Minibinder variants against a DUF4242 domain-containing protein

Target, a DUF4242 domain-containing protein from the Terrabacteria group: MPSYLVETFLARGAAGERQAREQRASSAAEALTRAGTRVRFGGSIHLPEDEICFFTFEAPSGREAALVAQRADLEPLRVVEAVSSIETTACLADRKEHPR

Starting design, an 84-residue minibinder: GPSEEEFNAAAKEIYKQVYALVENSTAPEEELIKQADEIAERVMKEKGLGELYDRLEAGEDLGPGFDFLAAQIERLVQLLLRTQ

This is the structural model for those sequences.
């Protein structure tokens, strides 16, 4: 399945909220999978300096990624497809560390 | 005075509007930064945080949880432009 990044605001000191969001994302993906929509939560990446947290999902399309984000109450700013890499998180971190 | 929760709710709304601004505009970076700063001021004032906004823009250190706007809006616009 393709991968998606759900982009959200997350304050730099909010590790507890990050954990709560991960629990909701995992639970929502499991519930949707049981209901017949194949989605899988892959984890999150918090960029504290930018106050952005990405939540990764494997899903058949962006519509299902948006649905799981809604069910988990993640309040997405943007949902984008990530191209076929387990290292999508590393790519985003490399861009941040690679001043242009 | 405002709580960290109230400040973070305002920051979240600012981010939402700045994301929409950058996605929907072809204006140059300098103009987008000015418009994003106007968004931040407007949202903070609408949420009753105008005095807090003025203190943060003046560079006052208000402690953890309140340092977002002193450093952040220009960086956010620049980040979003790089990812287009």
């Amino acid at each position: 399945m393709p991968s998606y990044l759900v982009e959200t605001f997350l304050a730099r000191g909010a590790a507890g909220e990050r954990q709560a969001r991960e629990q909701r994302a995992s639970s929502a993906a499991e519930a949707l999978t049981r209901a017949g929509t194949r989605v899988r939560f892959g984890g999150s990446i918090h960029l504290p300096e930018d106050e952005i947290c990405f939540f990764t999902f494997e899903a058949p399309s962006g519509r299902e990624a948006a649905l799981v984000a809604q069910r988990a109450d993640l309040e997405p700013l943007r949902v984008v497809e990530a191209v076929s890499s387990i290292e999508t998180t590393a790519c985003l971190a490399d861009r941040k560390e690679h001043p242009r | 005075g405002p709580s960290e929760e109230e400040f973070n709710a305002a920051a979240k709304e600012i981010y939402k509007q700045v994301y929409a601004l950058v996605e929907n505009s072809t204006a140059p970076e300098e103009e987008l930064i000015k418009q994003a700063d106007e968004i931040a001021e407007r949202v903070m004032k609408e949420k009753g945080l105008g005095e807090l906004y003025d203190r943060l823009e003046a560079g006052e250190d208000l402690g953890p949880g309140f340092d977002f706007l002193a450093a952040q809006i220009e960086r956010l616009v620049q980040l979003l432009l790089r990812t287009q």

The site on the target combined hydrophobic strand residues (F9, I52, F54, L77) with many acidic side chains (E7, E49, D50, E51, E75) and the basic R12 and R78. The binder faced it with helix 1, helix 4 and the loop before helix 4. Every structure and binding outcome here came from prediction, and none was measured. Each design was made from the baseline, the best design so far, and compared with it. Edited residues always belong to the binder.

1. Y15→M + T83→I. In helix 1, Y15 lay against target F9, E51 and L77 and hydrogen-bonded to the backbone of target D50. In helix 4, T83 hydrogen-bonded to target R78. Applied to the baseline, the pair was predicted to disfavor binding strongly. No reliable pose emerged. Both edits removed a hydrogen-bonding hydroxyl and one also removed an aromatic ring, so either could have caused the loss.

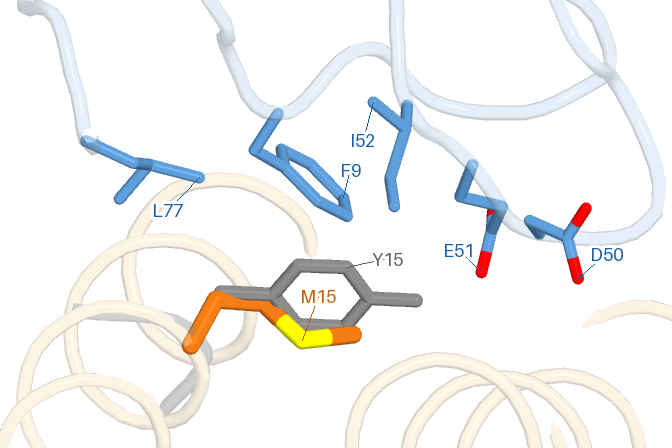
Y15→M laid onto the baseline pose near target F9, D50, E51 and L77, with the old side chain gray, the new one orange and target residues blue. Throughout, dashed lines are the polar contacts of just the one model drawn; some don't hold up in repeat predictions, and the text doesn't count them.

2. Q72→E + R75→I. Both sat in helix 4, where Q72 hydrogen-bonded to the backbone of target E49 and R75 formed salt bridges with target E49 and D50. After these edits, the binder showed a large loss in predicted affinity and could not be placed with confidence. Adding a negative charge and removing a positive one probably suited this acidic loop poorly.

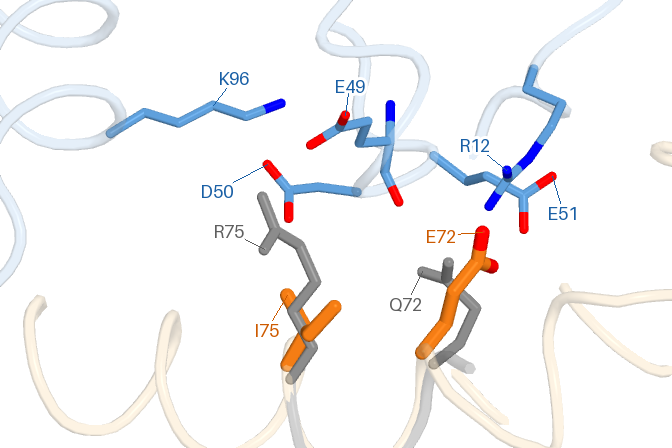
Q72→E + R75→I laid onto the baseline pose near target E49, D50 and E51.

3. N8→M + K16→M. At the margin of the helix 1 contact, N8 grazed target F9 and A11, and K16 just reached target L77. The variant's modelled engagement with the target faded sharply, leaving no dependable pose. Such faint original contacts did not explain so large a drop.

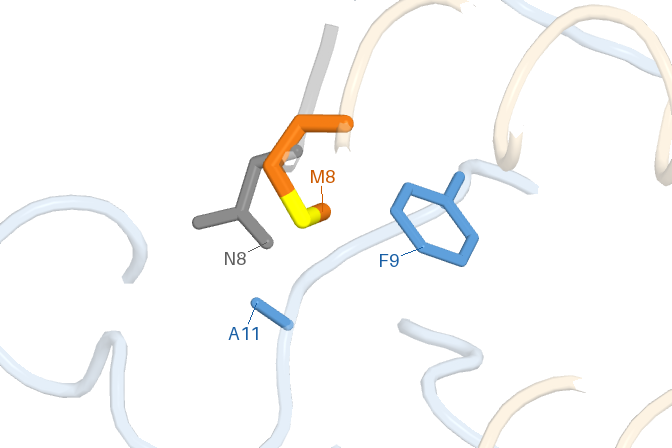
N8→M beside target F9 and A11.

4. L80→E + T83→W. In helix 4, L80 brushed target R78, and T83 hydrogen-bonded to it. Much weaker binding was computed for this design, and its placement was uncertain. Tryptophan may have been too bulky for the threonine's place, or the added acid may have been unwelcome near an acidic site.

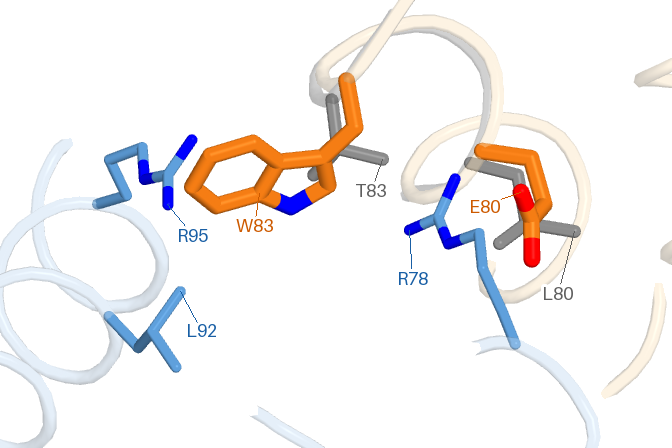
L80→E + T83→W laid onto the baseline pose near target R78, L92 and R95.

5. D67→Y + L69→P. Neither of these loop residues had a lasting contact with the target. Introduced together, the edits improved predicted affinity. Y67 rested against target R12 and E51 and hydrogen-bonded to the latter, while P69 stayed out of steady contact. Binder K12 and F68 lost their packing against target E75 and E51, respectively. Trading an acid for a ring with a hydrogen-bond donor plausibly suited the site, and proline may have stiffened the loop, but the effects were not separated. Both edits entered the baseline.

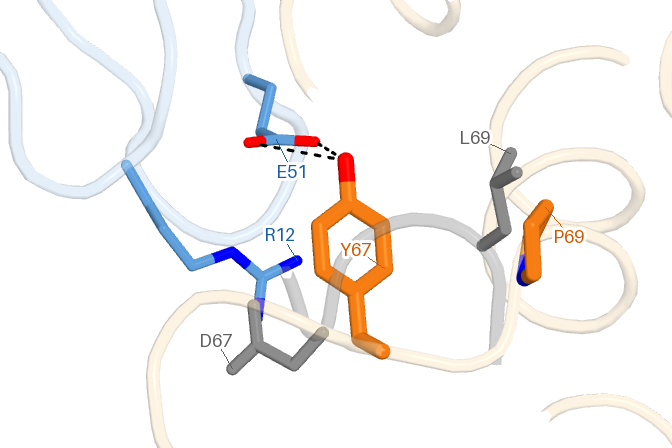
D67→Y + L69→P with target R12 and E51.

6. E23→I + Q72→F. E23 in helix 1 skimmed target R78. Q72 now hydrogen-bonded to target R12 and to the backbone of target E49 and D50. The predicted effect on binding was highly detrimental, and no trustworthy complex resulted. A phenylalanine side chain cannot make glutamine's hydrogen bonds, which offered a likely reason, although the edit at 23 may have contributed.

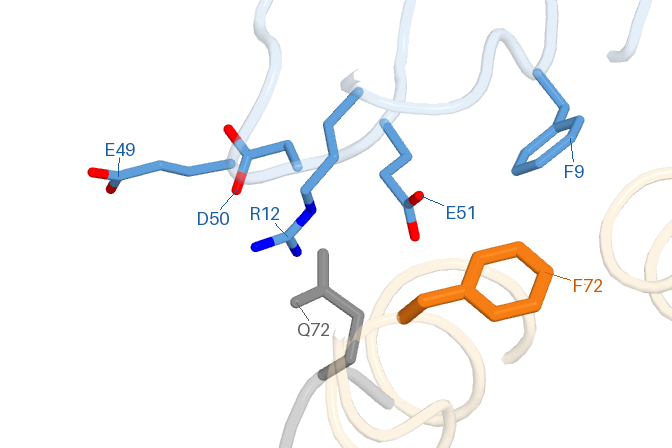
Q72→F among target R12, E49, D50 and E51.

7. A11→G + Y19→E. In helix 1, binder A11 touched target F9, while Y19 lay across target E7, L77 and R78 and hydrogen-bonded to E7. Applied to the baseline, these edits heavily disfavored predicted binding. The pose was unresolved. Glutamate would have faced another acid at target E7, and glycine could have loosened the helix and given up the contact with target F9.

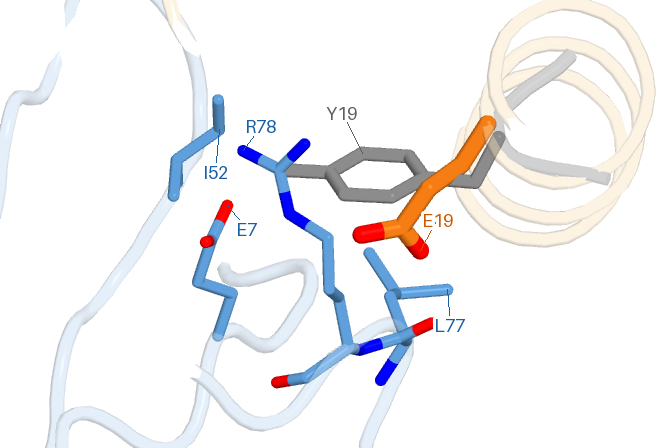
Y19→E laid onto the baseline pose near target E7, L77 and R78.

8. R75→M. The arginine leaned on target D50 and formed a salt bridge with it. After this single edit, expected affinity fell far below that of the baseline, with no convincing pose. Methionine is long but uncharged, which suggested that this baseline relied on a positive charge facing the target's acidic loop.

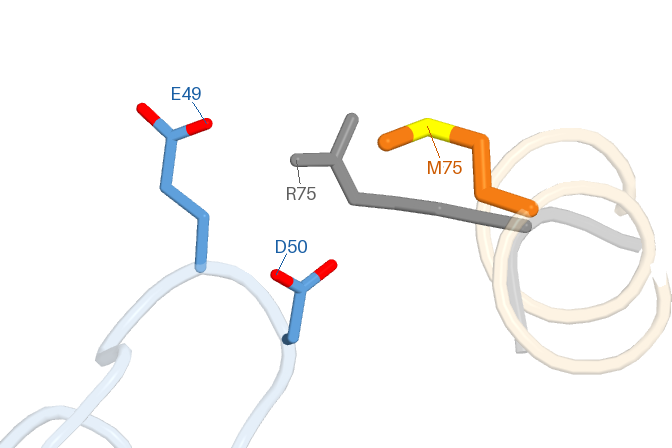
R75→M laid onto the baseline pose near target E49 and D50.

9. A11→V + Y19→W. Binder A11 met target F9, and Y19 spanned target E7, L77 and R78, with a hydrogen bond to E7. This variant's engagement was predicted to fade greatly, and its position on the target was uncertain. Tryptophan is larger than tyrosine and lacks its hydroxyl, and branched valine is a poorer helix former than alanine. Either might have mattered.

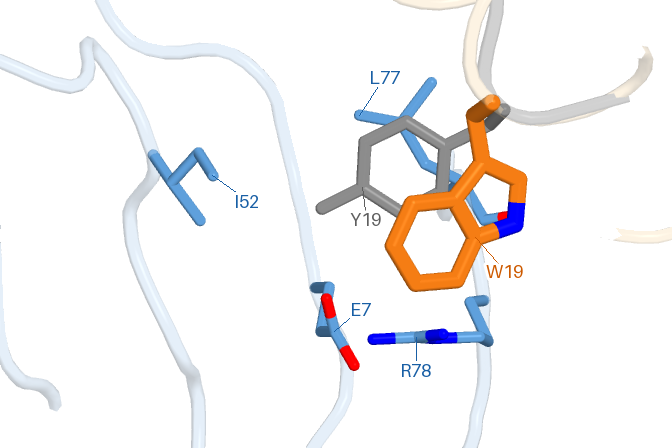
Y19→W laid onto the baseline pose near target E7, I52, L77 and R78.

10. K12→R + L79→Y. K12 in helix 1 lay on target F9 and formed a salt bridge with target E75. L79 in helix 4 only grazed target I52. Tighter binding was computed for the pair. Binder R12 kept the lysine's contacts, while Y79 settled against target E7 and I52 and hydrogen-bonded to target E7 and R78. A ring tipped with a hydroxyl seemed well matched to this partly hydrophobic, partly charged patch, though neither edit was tested alone. Both were carried forward.

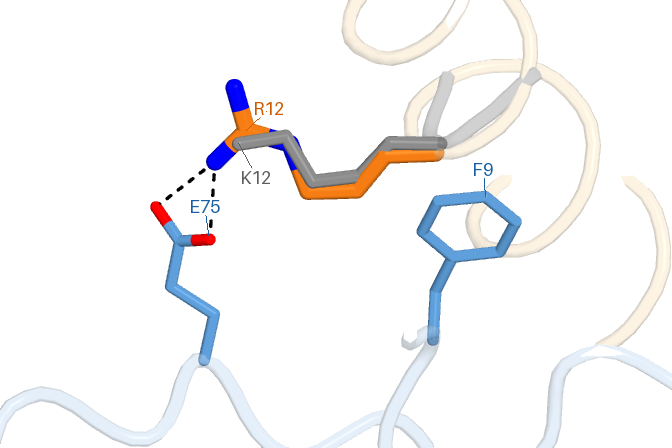
K12→R beside target F9 and E75.

11. Y19→V. The tyrosine still covered target E7, L77 and R78 and hydrogen-bonded to E7. Introduced alone, the edit severely compromised modelled affinity. V19 touched target L77 and R78 but no longer reached E7. Binder Y79 lost its hydrogen bond to target R78, and binder E23 came into contact with that arginine. Hydrophobic contact alone was apparently no substitute for tyrosine's reach and hydroxyl.

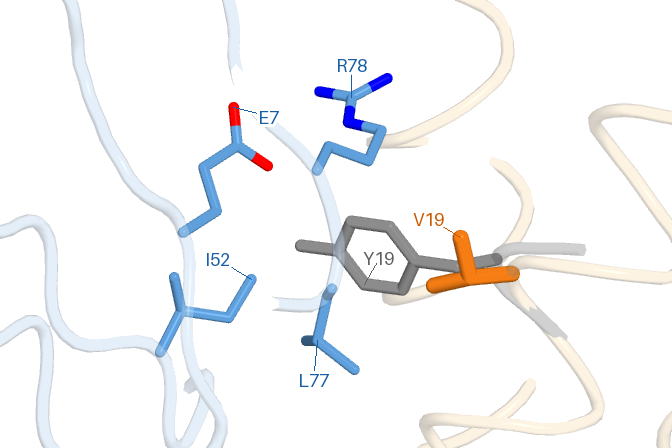
Y19→V with target E7, I52, L77 and R78.

12. Y67→Q + T83→D. Y67 rested on target R12, and T83 hydrogen-bonded to target R78. The computed effect on binding was detrimental. Q67 still met target R12. D83 formed a salt bridge with target R78 but sat close to the like-charged target E7, and binder Y79 lost its hydrogen bond to R78. Repulsion may have outweighed the new salt bridge, and losing the ring at 67 may also have cost something.

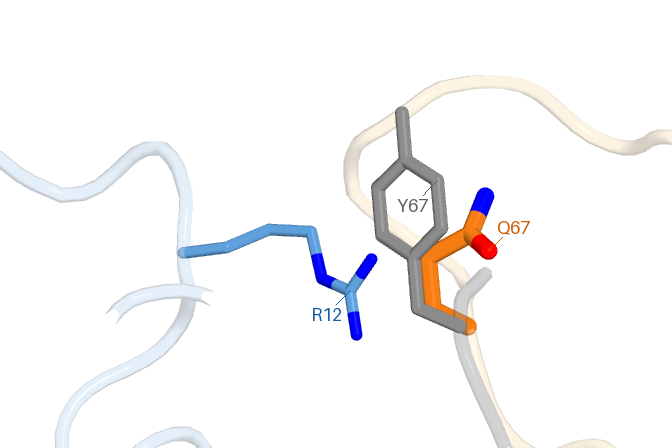
Y67→Q beside target R12.

13. A11→K. The alanine's small side chain sat against target F9. Applied to the baseline, the edit was predicted to favor binding. K11 kept that contact and added a salt bridge to target E51. Binder Y67 gained a hydrogen bond to the backbone of target E49, while binder Q72 lost its bond to target R12. Lysine probably served twice over, with its carbon chain against the ring and its charged tip at the acid. This design became the baseline.

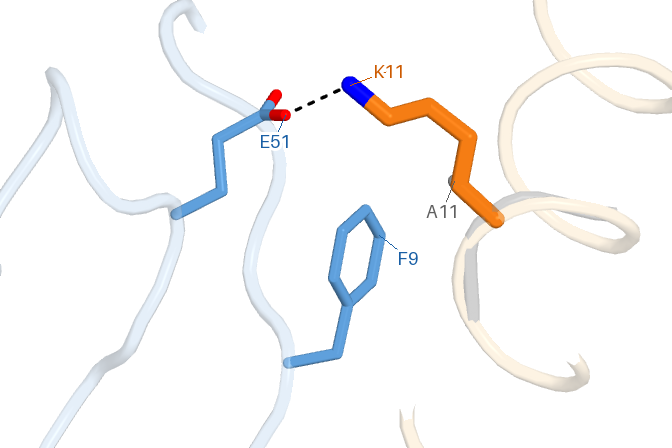
A11→K with target F9 and E51.

14. Y67→F + R75→G. Y67 contacted target R12, E49 and E51, and R75 formed a salt bridge with target D50. Each also hydrogen-bonded to the backbone of target E49. After the edits, the binder showed rough parity with the baseline in predicted affinity. F67 touched only target R12, and G75 had no stable contact, so the contacts did not explain the result. Binder K11, absent in design 8, may have made the charge at 75 less necessary, or the two edits may have offset each other. The baseline was kept.

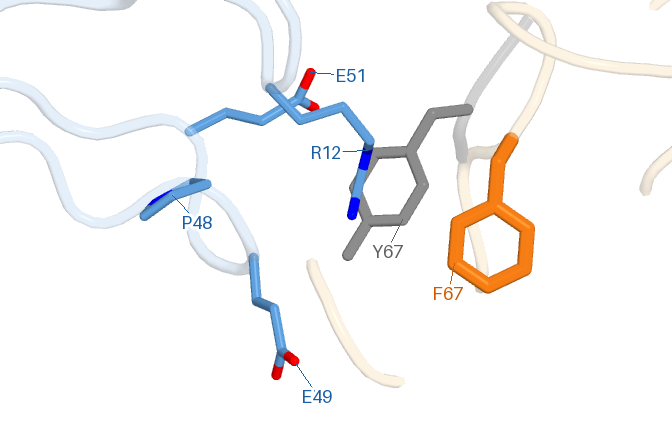
Y67→F with target R12, P48, E49 and E51.

15. Y19→K + Y79→N. Both tyrosines touched and hydrogen-bonded to target E7. Y19 also covered target L77 and R78, while Y79 lay on target I52 and F54 and hydrogen-bonded to R78. The variant's predicted engagement faded steeply. K19 retained only target L77, and N79 met target R78, bonding to it through its own backbone. Farther away, binder R12 lost its salt bridge to target E75 and binder Y15 its bond to the target D50 backbone, though binder T83 gained packing against target R78. Removing both rings probably unsettled the wider interface.

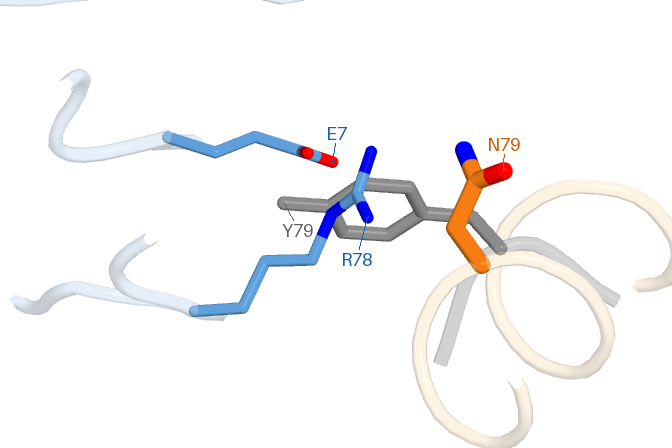
Y79→N near target E7 and R78, with the old binder laid onto the new pose.

16. R12→E + Y15→K. Binder R12 lay against target F9 and formed a salt bridge with target E75. Y15 contacted target F9 and L77 and hydrogen-bonded to the target D50 backbone. Far weaker binding was computed, without a reliable pose. Charge reversal opposite target E75 and loss of the ring on the hydrophobic patch were both plausible causes.

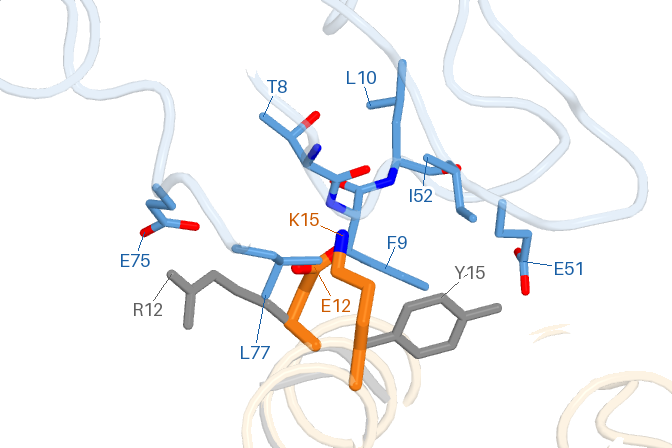
R12→E + Y15→K laid onto the baseline pose near target F9, E51, E75 and L77.

The best overall was design 13, carrying A11→K + K12→R + D67→Y + L69→P + L79→Y. Its predicted binding was far better than that of the starting design, and its interface was modelled with confidence.

Final sequence: GPSEEEFNAAKREIYKQVYALVENSTAPEEELIKQADEIAERVMKEKGLGELYDRLEAGEDLGPGFYFPAAQIERLVQYLLRTQ

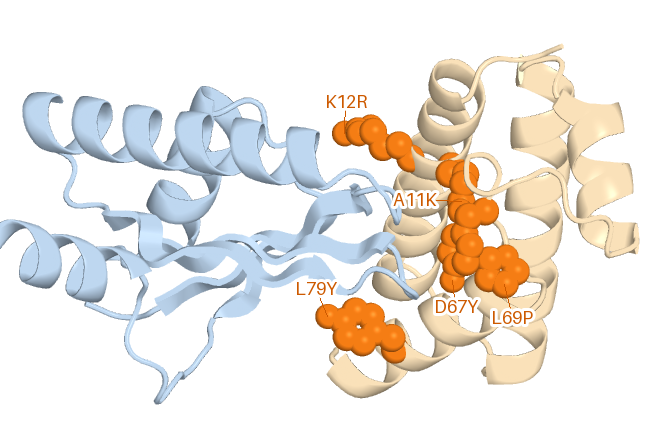
The whole final complex, with the target pale blue, the binder pale orange and side chains that differ from the start as orange spheres.

The predictions favored a binder with tyrosines at 15, 19 and 79. Their rings covered target F9, I52, F54 and L77, and they hydrogen-bonded to target E7, R78 and the D50 backbone. The evidence was most direct at 19, the only one of these edited alone. Long, positive side chains were favored at binder 11 and 12, where they could lie on target F9 and reach target E51 and E75.

Around this core, the preferred binder had an aromatic residue at 67 together with proline at 69, glutamine at 72 facing target E49 to E51, and threonine at 83 facing target R78. These preferences all rested on paired edits. Arginine at binder 75 paired with target D50 and was the safer choice, although one design containing K11 and F67 did about as well without it.

The predictions argued against adding acids near the target's own acidic residues, replacing the core tyrosines, and putting hydrophobic side chains in place of the hydrogen-bonding residues at binder 72 and 83. They also called for caution at the rim, since changing the lightly engaged binder N8 and K16 together was very costly.